The surface that the binder covered on its target, a WGR domain-containing protein from a Candidatus Competibacteraceae bacterium, comprised a patch of β-strands, a loop bearing adjacent leucine and tryptophan residues, and a segment near the N-terminus. The binder was an antibody Fv. All structures and binding outcomes described here were predicted, and none was measured.

Target sequence: MQSTPHTQPTTMIYAVDTWQHLRWHKDTRYYDAQLHQDLWGQWVLTCAWGRRNSKLGQVRHTPCETYQQGLDLLQATIKRRKQRGYVLVES

Starting Fv: VH: QVQLVQSGAEVRKPGASVKVSCKASGDSFRSRGLSWVRQAPGQGLEWMGSINLFIGLIAYAQKFQGRVTITADESTSTAYMELSSLRSEDTAIYYCARFDGKNGGYDSWGKGTLVTVSS VL: DIQMTQSPSTLSASIGDRVTITCRASEGDDYNFAWYQQKPGKAPKLLIYKYPNLDSGAPSRFSGSGSGTDFTLTISSLQPDDFATYYCQQRYYSTLTFGGGTKLEIK

Here is the predicted structure of the unmutated complex.
């Protein structure tokens, strides 16, 4: 069972409006990066990559102590994708 | 101050199901994670799963996947844990616990619900 | 799932002793690591969160050290109230695991 996350809370634990989701393509490959919060409210950079029409992909979750740490990691990821020839297709 | 009030003790036969409730008195039920942790007599703590209504996610420990169902009713600030296909080794105290994202730990616990599975 | 090795499983010590309990986690980090104390018939109580931060309700004789995958809980001078069972806990994204526990008994 799953509720929609777009509901506005009365607390400040989750800052959903600052979550980021970027997707890149290079030929048949994809790369996703999400800066978001997990079940416990912790900031996590979740990256997933592979080939677009394959079930064989990889996922990595990198816990972040703060939003800013996550943003720094995301910026490094953006730079690396561009250097490797990936094209941003969703943001 | 948040208090977690759990339903009373249950006795079941093997093969049956049990559903335990946990009512959060206070505020902020939706945005804080709520977890179920069990402890068999003389044994350690086992995380069973967690629910967070705000982000719409539920996670279960691999050991309980397929047998445990965690739900919540926001209007009554009550979470539920249902464990099916009970076995004698499921005899345990079942705790609900509330995660505090600020502290990064489970700082509020219910008193536990004893579930006894006996033939 | 996270593999957790907590040692020792039982520790006998005297009041005033310095005791150390160890936990090794197969993954995770300091930020997601915690220690809990549990007394018979009671729910667990948080001691250390976002390793090695001491919970405000925990006595200052408790401390944590270590990082990465190896974590310790130290009680600098054991008091009567400290005889209990201690559990480490690690989480990583959508999973969480407790250690097997260490029962601290009076010698």
């Amino acid at each position: 069972m799953q509720s929609t996350p777009h509901t506005q809370p009365t607390t400040m634990i989750y800052a959903v409006d600052t979550w980021q989701h970027l997707r890149w393509h290079k030929d048949t490959r994809y790369y996703d990066a999400q800066l978001h919060q997990d079940l416990w409210g912790q900031w996590v950079l979740t990256c997933a990559w592979g080939r677009r029409n394959s079930k064989l992909g990889q996922v990595r979750h990198t816990p972040c102590e703060t939003y800013q740490q996550g943003l720094d990691l995301l910026q490094a990821t953006i730079k690396r994708r561009k250097q490797r020839g990936y094209v941003l297709v969703e943001s | 101050q948040v208090q977690l009030v759990q339903s009373g003790a249950e006795v079941r036969k093997p093969g049956a199901s049990v559903k335990v409730s946990c009512k959060a008195s206070g505020d902020s039920f939706r945005s804080r994670g709520l977890s179920w942790v069990r402890q068999a007599p003389g044994q350690g703590l086992e995380w069973m799963g967690s629910i967070n209504l705000f982000i719409g996610l539920i996670a279960y420990a691999q050991k309980f996947q397929g047998r445990v169902t965690i739900t919540a009713d926001e209007s009554t600030s009550t979470a539920y844990m249902e464990l099916s296909s009970l076995r004698s080794e499921d005899t345990a105290i079942y705790y609900c616990a509330r995660f505090d994202g600020k502290n990064g730990g489970y700082d509020s616990w219910g008193k536990g619900t004893l579930v006894t599975v006996s033939s | 799932d996270i593999q957790m090795t907590q040692s020792p499983s039982t520790l006998s010590a005297s009041i005033g002793d310095r005791v150390t309990i160890t936990c090794r986690a197969s993954e995770g980090d300091d930020y997601n690591f915690a220690w809990y104390q549990q007394k018979p018939g009671k729910a667990p109580k948080l001691l250390i969160y976002k390793y090695p931060n001491l919970d405000s309700g925990a006595p200052s004789r408790f401390s944590g050290s270590g990082s990465g995958t190896d974590f310790t809980l130290t009680i600098s001078s054991l008091q009567p109230d400290d005889f209990a069972t201690y559990y480490c806990q690690q989480r990583y994204y959508s999973t969480l695991t407790f250690g097997g526990g260490t029962k601290l008994e009076i010698k």

Numbering is sequential along each chain rather than by an antibody scheme; binder residues are marked heavy or light, and unmarked residues are the target's. In the starting model, CDR-H2 lay against Tyr14, Val16, Trp19 and Leu39, CDR-H3 and CDR-L3 surrounded Trp40, and the light chain extended over the strands. Each design was made from, and compared with, the incumbent, the best design up to that point.

The first design, light Y93N, underperformed the starting Fv in silico. In CDR-L3, light Tyr93 had lain across His36, Asp38, Val44 and His61. Asparagine hydrogen-bonded to His61 and packed against it but lost the other three, and the pose shifted. A local polar contact apparently could not replace the ring's broad coverage of the strands.

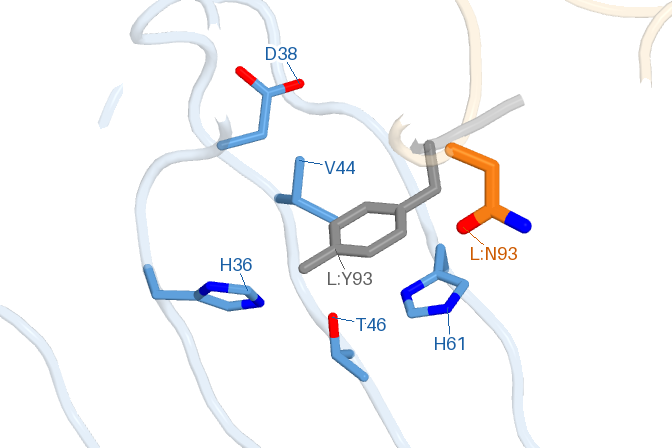
Light Y93N is shown near His36, Asp38, Val44 and His61, with the old side chain in gray, the new one in orange and target residues in blue. Each close-up shows one of several predicted models, with close polar atoms joined by dashes; the text goes by what most predictions agree on, which may be fewer bonds.

Light N32R, in CDR-L1, left predicted affinity about level and was not kept. Arginine exchanged the asparagine's hydrogen bond to Gln42 for packing against Gln42 and Pro63. Meanwhile Trp40 lost a hydrogen bond with heavy Tyr106 and gained one with the light Tyr93 backbone, so gains and losses may have cancelled.

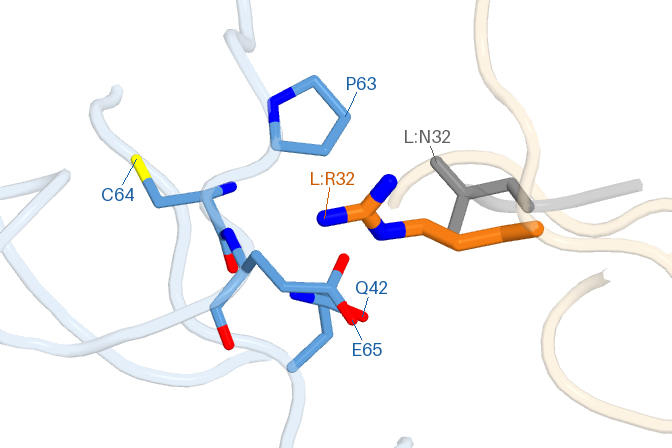
Light N32R is shown with Gln42, Pro63 and Glu65 of the target.

Heavy S31N/G33P with light S94D was favored by the calculation and became the incumbent. In CDR-H1, heavy Gly33 had only grazed Leu39, whereas proline rested against Met12 and Trp40. Heavy Asn31 met Thr11 as serine had, and light Asp94 remained at the fringe of Trp40. The added nonpolar surface of the proline was a plausible source of the gain, but no substitution was isolated.

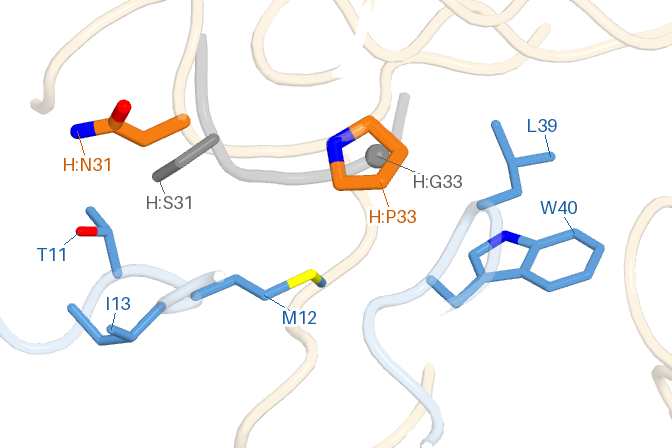
Heavy S31N/G33P is shown with Thr11, Met12, Leu39 and Trp40.

Heavy D100S, in CDR-H3, performed on a par with the incumbent in silico and was set aside. Aspartate had made only glancing contact with Thr10, and serine had no persistent partner, suggesting that this charge contributed little.

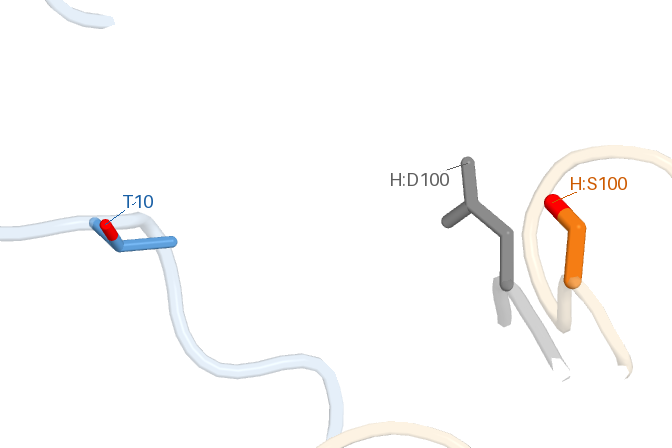
Heavy D100S is shown beside target Thr10.

The calculation was also indifferent to light Y92F, and tyrosine was retained. Removing the hydroxyl from this CDR-L3 residue eliminated a hydrogen bond to the His61 backbone, while the ring still lay against His61 and Pro63. Ring packing therefore seemed to matter more than the bond.

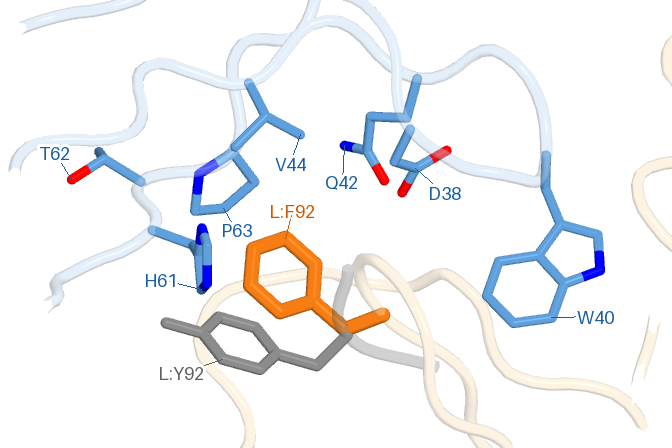
Light Y92F is shown with His61, Thr62, Pro63 and nearby target residues.

With light D94V, predicted affinity was essentially unchanged, and the incumbent stood. Aspartate had skimmed Trp40, and valine did little more at Leu39 and Trp40, although heavy Asn52 gained packing against Leu39. This CDR-L3 position was probably too peripheral to reward a nonpolar side chain.

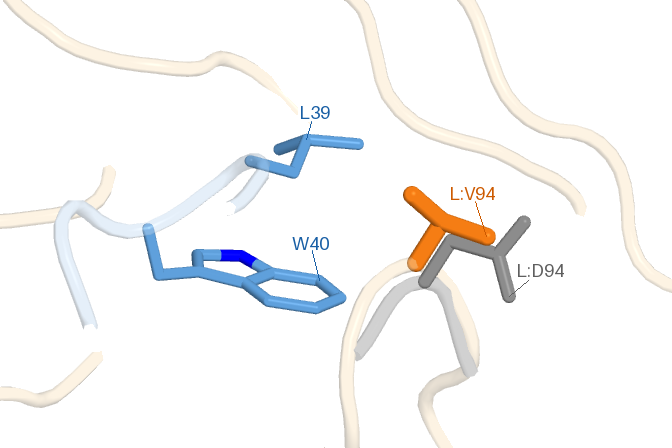
Light D94V is shown beside Leu39 and Trp40.

Predicted affinity fell with heavy D27T/N31M/N52F. In CDR-H2, heavy Asn52 had hydrogen-bonded to both Tyr14 and the Leu39 backbone; phenylalanine, lacking polar groups, only leaned on Tyr14. In CDR-H1, heavy Met31 contacted Met12 instead of Thr11, and heavy Thr27 gave up a marginal approach to Thr11. Losing the asparagine bridge may have outweighed new light-chain hydrogen bonds to Gln42 and Trp40, though the three effects could not be separated.

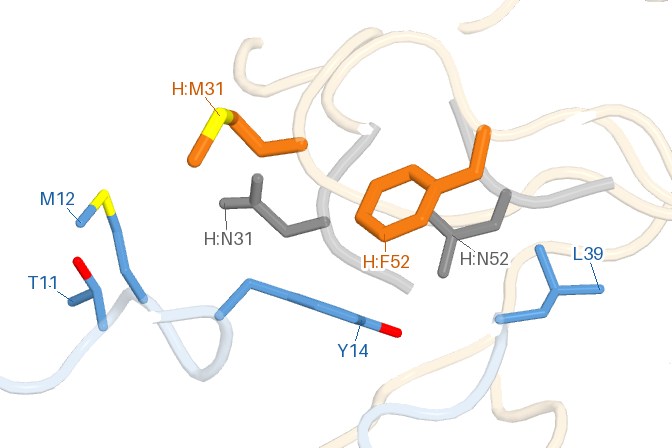
Heavy N31M/N52F is shown with Thr11, Met12, Tyr14 and Leu39.

Heavy G101K with light Y31N/T95D was neither favored nor disfavored by the calculation and was not adopted. Heavy Lys101 packed against Gly41 and bonded to its backbone, where glycine had merely brushed Trp40. Light Asn31 traded packing against Gln42 for a hydrogen bond to Glu65, and light Asp95 stayed peripheral. Light Asp94 gained a bond to the Leu39 backbone but approached the like-charged Asp38, and light Tyr92 left Pro63, costs that perhaps offset the new contacts.

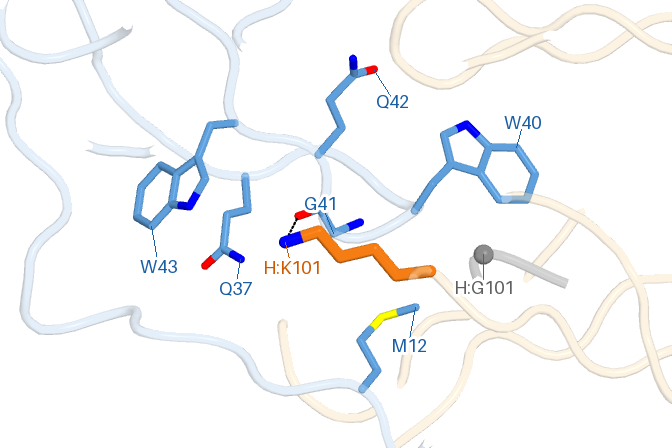
Heavy G101K is shown with Trp40, Gly41, Gln42 and neighboring target residues.

Heavy N52Y/L57F/G101D underperformed in silico by a wide margin. Heavy Tyr52 lay against Leu39 but made neither of the asparagine's hydrogen bonds. Heavy Phe57 kept the contact with Leu39, and heavy Asp101, like glycine, scarcely reached Trp40. Light Tyr93 gained a backbone bond to Leu39, while light Tyr92 lost Pro63. The missing bridge and two bulky rings beside Leu39 were possible causes, neither established.

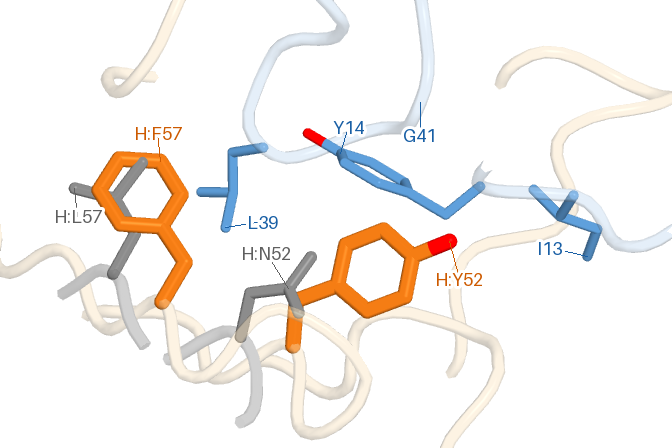
Heavy N52Y/L57F is shown with Ile13, Tyr14, Leu39 and Gly41.

Predicted affinity rose with heavy I55L, which was carried forward. In CDR-H2, leucine contacted Tyr14 and Trp19 just as isoleucine had, but the pose shifted: the heavy Asn31 backbone now hydrogen-bonded to Tyr14, and heavy Asn52 packed against Leu39. Because the two side chains differ in branching rather than size, the gain probably reflected better seating against the aromatic pair.

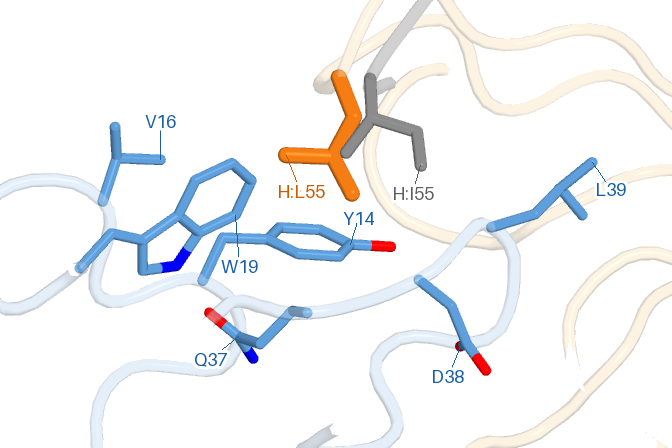
Heavy I55L is shown with Tyr14, Val16, Trp19 and Leu39.

Heavy N52R was strongly disfavored by the calculation relative to the new incumbent. Arginine preserved the hydrogen bonds to Tyr14 and the Leu39 backbone and added one to the Met12 backbone, and CDR-H2 gained packing against Tyr14 and Val16. However, the pose moved, and the heavy Asn31 backbone lost its bond to Tyr14. The contacts did not explain so large a penalty; the long, charged side chain may have been costly to accommodate.

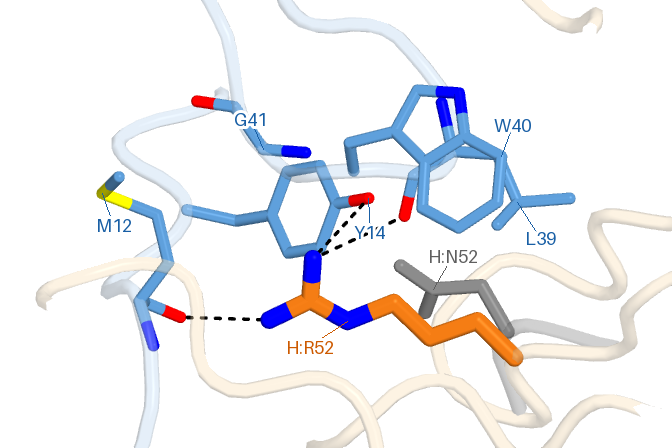
Heavy N52R is shown with Met12, Tyr14, Leu39 and Trp40.

The CDR-H2 combination heavy S50N/N52G/F54L underperformed in silico. Heavy Asn50 kept the serine's contact with Leu39 but not with Trp40, heavy Gly52 forfeited both bridging bonds, and heavy Leu54 still met Tyr14. In the altered pose, heavy Asn31 no longer bonded to Tyr14. New hydrogen bonds from heavy Tyr106 to Trp40 and light Asn32 to Gln42 seemingly failed to compensate.

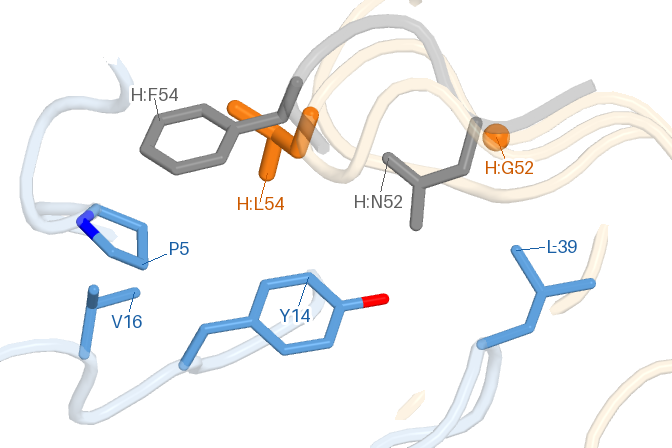
Heavy N52G/F54L is shown with Tyr14, Val16 and Leu39.

Heavy N52M alone lowered predicted affinity. Methionine packed against Tyr14 and Leu39 without the asparagine's hydrogen bond to either, and the bond from heavy Asn31 to Tyr14 also disappeared. Together with the arginine result, this suggested that the site required both compact size and hydrogen bonding.

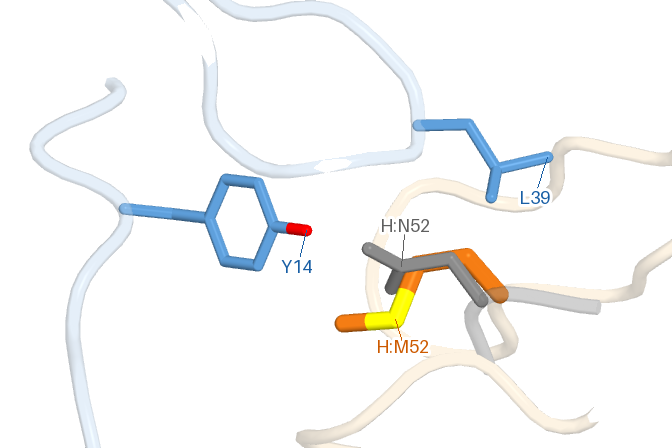
Heavy N52M is shown with target Tyr14 and Leu39.

The calculation disfavored heavy N31T/F54L/Y106M. Heavy Thr31 lacked the backbone bond to Tyr14, heavy Leu54 remained against that ring, and heavy Met106 lost the tyrosine's faint contact with Trp40. As the Fv repositioned, Gln42 exchanged packing with light Tyr31 for a hydrogen bond with light Asn32. A looser fit around Tyr14 was a reasonable explanation, but it could not be assigned to one substitution.

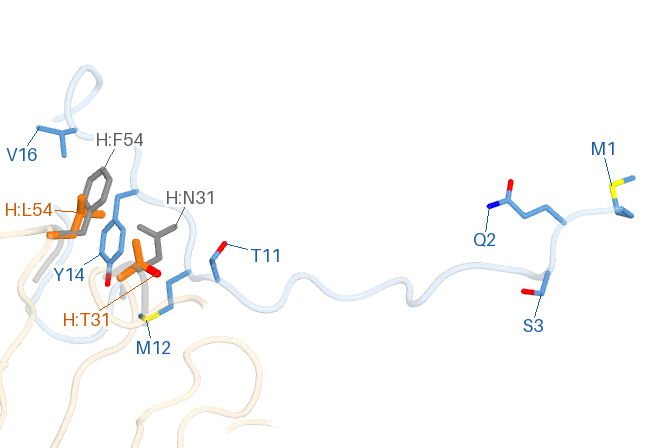
Heavy N31T/F54L is shown with Thr11, Met12, Tyr14 and Val16.

For heavy R32H with light R91F/Y93D, predicted affinity fell sharply. Light Asp93 retained His61 and made a backbone bond to Asp38, but lost the tyrosine's packing against His36, Asp38 and Val44 and its backbone bond to Trp40. Light Phe91 contacted Trp40 and Gln42 without the arginine's hydrogen bond to the latter, and heavy His32 remained marginal. The pose changed, detaching heavy Asn31 from Tyr14 and light Tyr31 from Gln42. Removing the tyrosine ring probably contributed, as with light Y93N, and a carboxylate near Asp38 may have added to the cost.

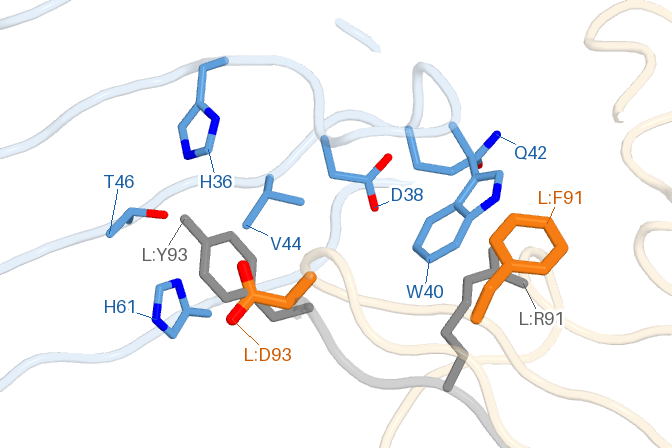
Light R91F/Y93D is shown with His36, Asp38, Trp40, Gln42, Val44 and His61.

Heavy F54L on its own underperformed the incumbent in silico. Leucine still touched Tyr14, but the heavy Asn31 backbone bond to that residue was lost. The phenyl ring may have helped hold Tyr14 in place, and its removal could account for part of the decline in both earlier combinations containing this substitution.

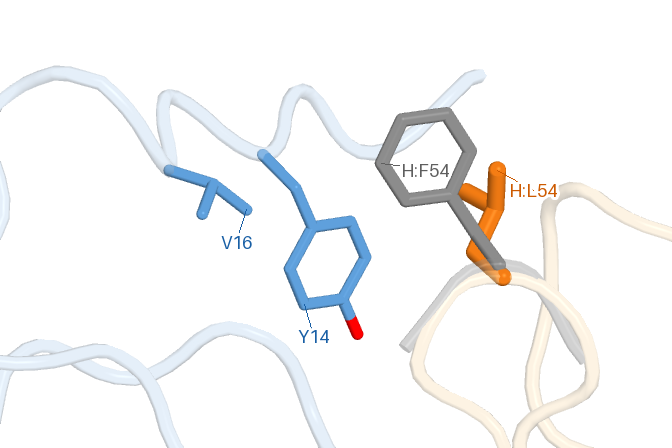
Heavy F54L is shown beside Tyr14 and Val16.

The best design overall carried heavy S31N/G33P/I55L and light S94D. It far outperformed the starting Fv in silico, and its interface was predicted with confidence.

Final Fv: VH: QVQLVQSGAEVRKPGASVKVSCKASGDSFRNRPLSWVRQAPGQGLEWMGSINLFLGLIAYAQKFQGRVTITADESTSTAYMELSSLRSEDTAIYYCARFDGKNGGYDSWGKGTLVTVSS VL: DIQMTQSPSTLSASIGDRVTITCRASEGDDYNFAWYQQKPGKAPKLLIYKYPNLDSGAPSRFSGSGSGTDFTLTISSLQPDDFATYYCQQRYYDTLTFGGGTKLEIK

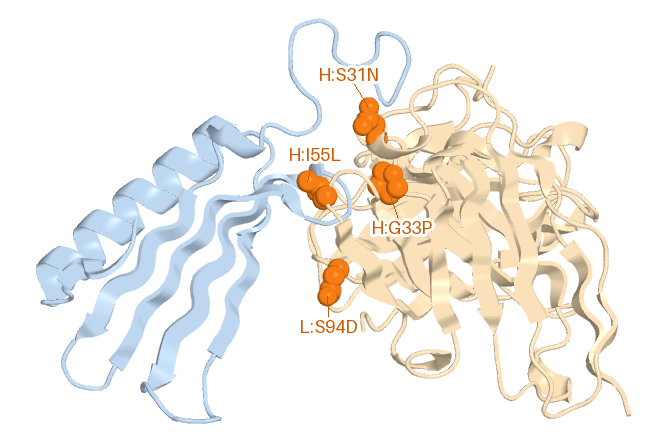
The whole final complex is shown with the target in pale blue, the binder in pale orange and side chains that differ from the start as orange spheres.

Taken together, the predictions favored a binder that enclosed Leu39 and Trp40 while engaging both Tyr14 and the strands. Heavy Pro33, Ser50 and Leu57 lined Leu39, and Trp40 was surrounded by heavy Pro33, Trp47, Ser50 and Phe99 and by light Arg91 and Leu96, although none of these was varied alone. Around Tyr14, the preferred side chains were a compact amide at heavy 52, an aromatic ring at heavy 54 and leucine over isoleucine at heavy 55, in a pose that let the heavy Asn31 backbone bond to Tyr14. On the strands, the calculation favored tyrosine at light 93 and accepted either tyrosine or phenylalanine at light 92. Single substitutions at heavy 100, light 32 and light 94 made little difference. The predictions argued against bulky residues at heavy 52, leucine at heavy 54 and short polar residues at light 93, even where the replacement formed new contacts of its own.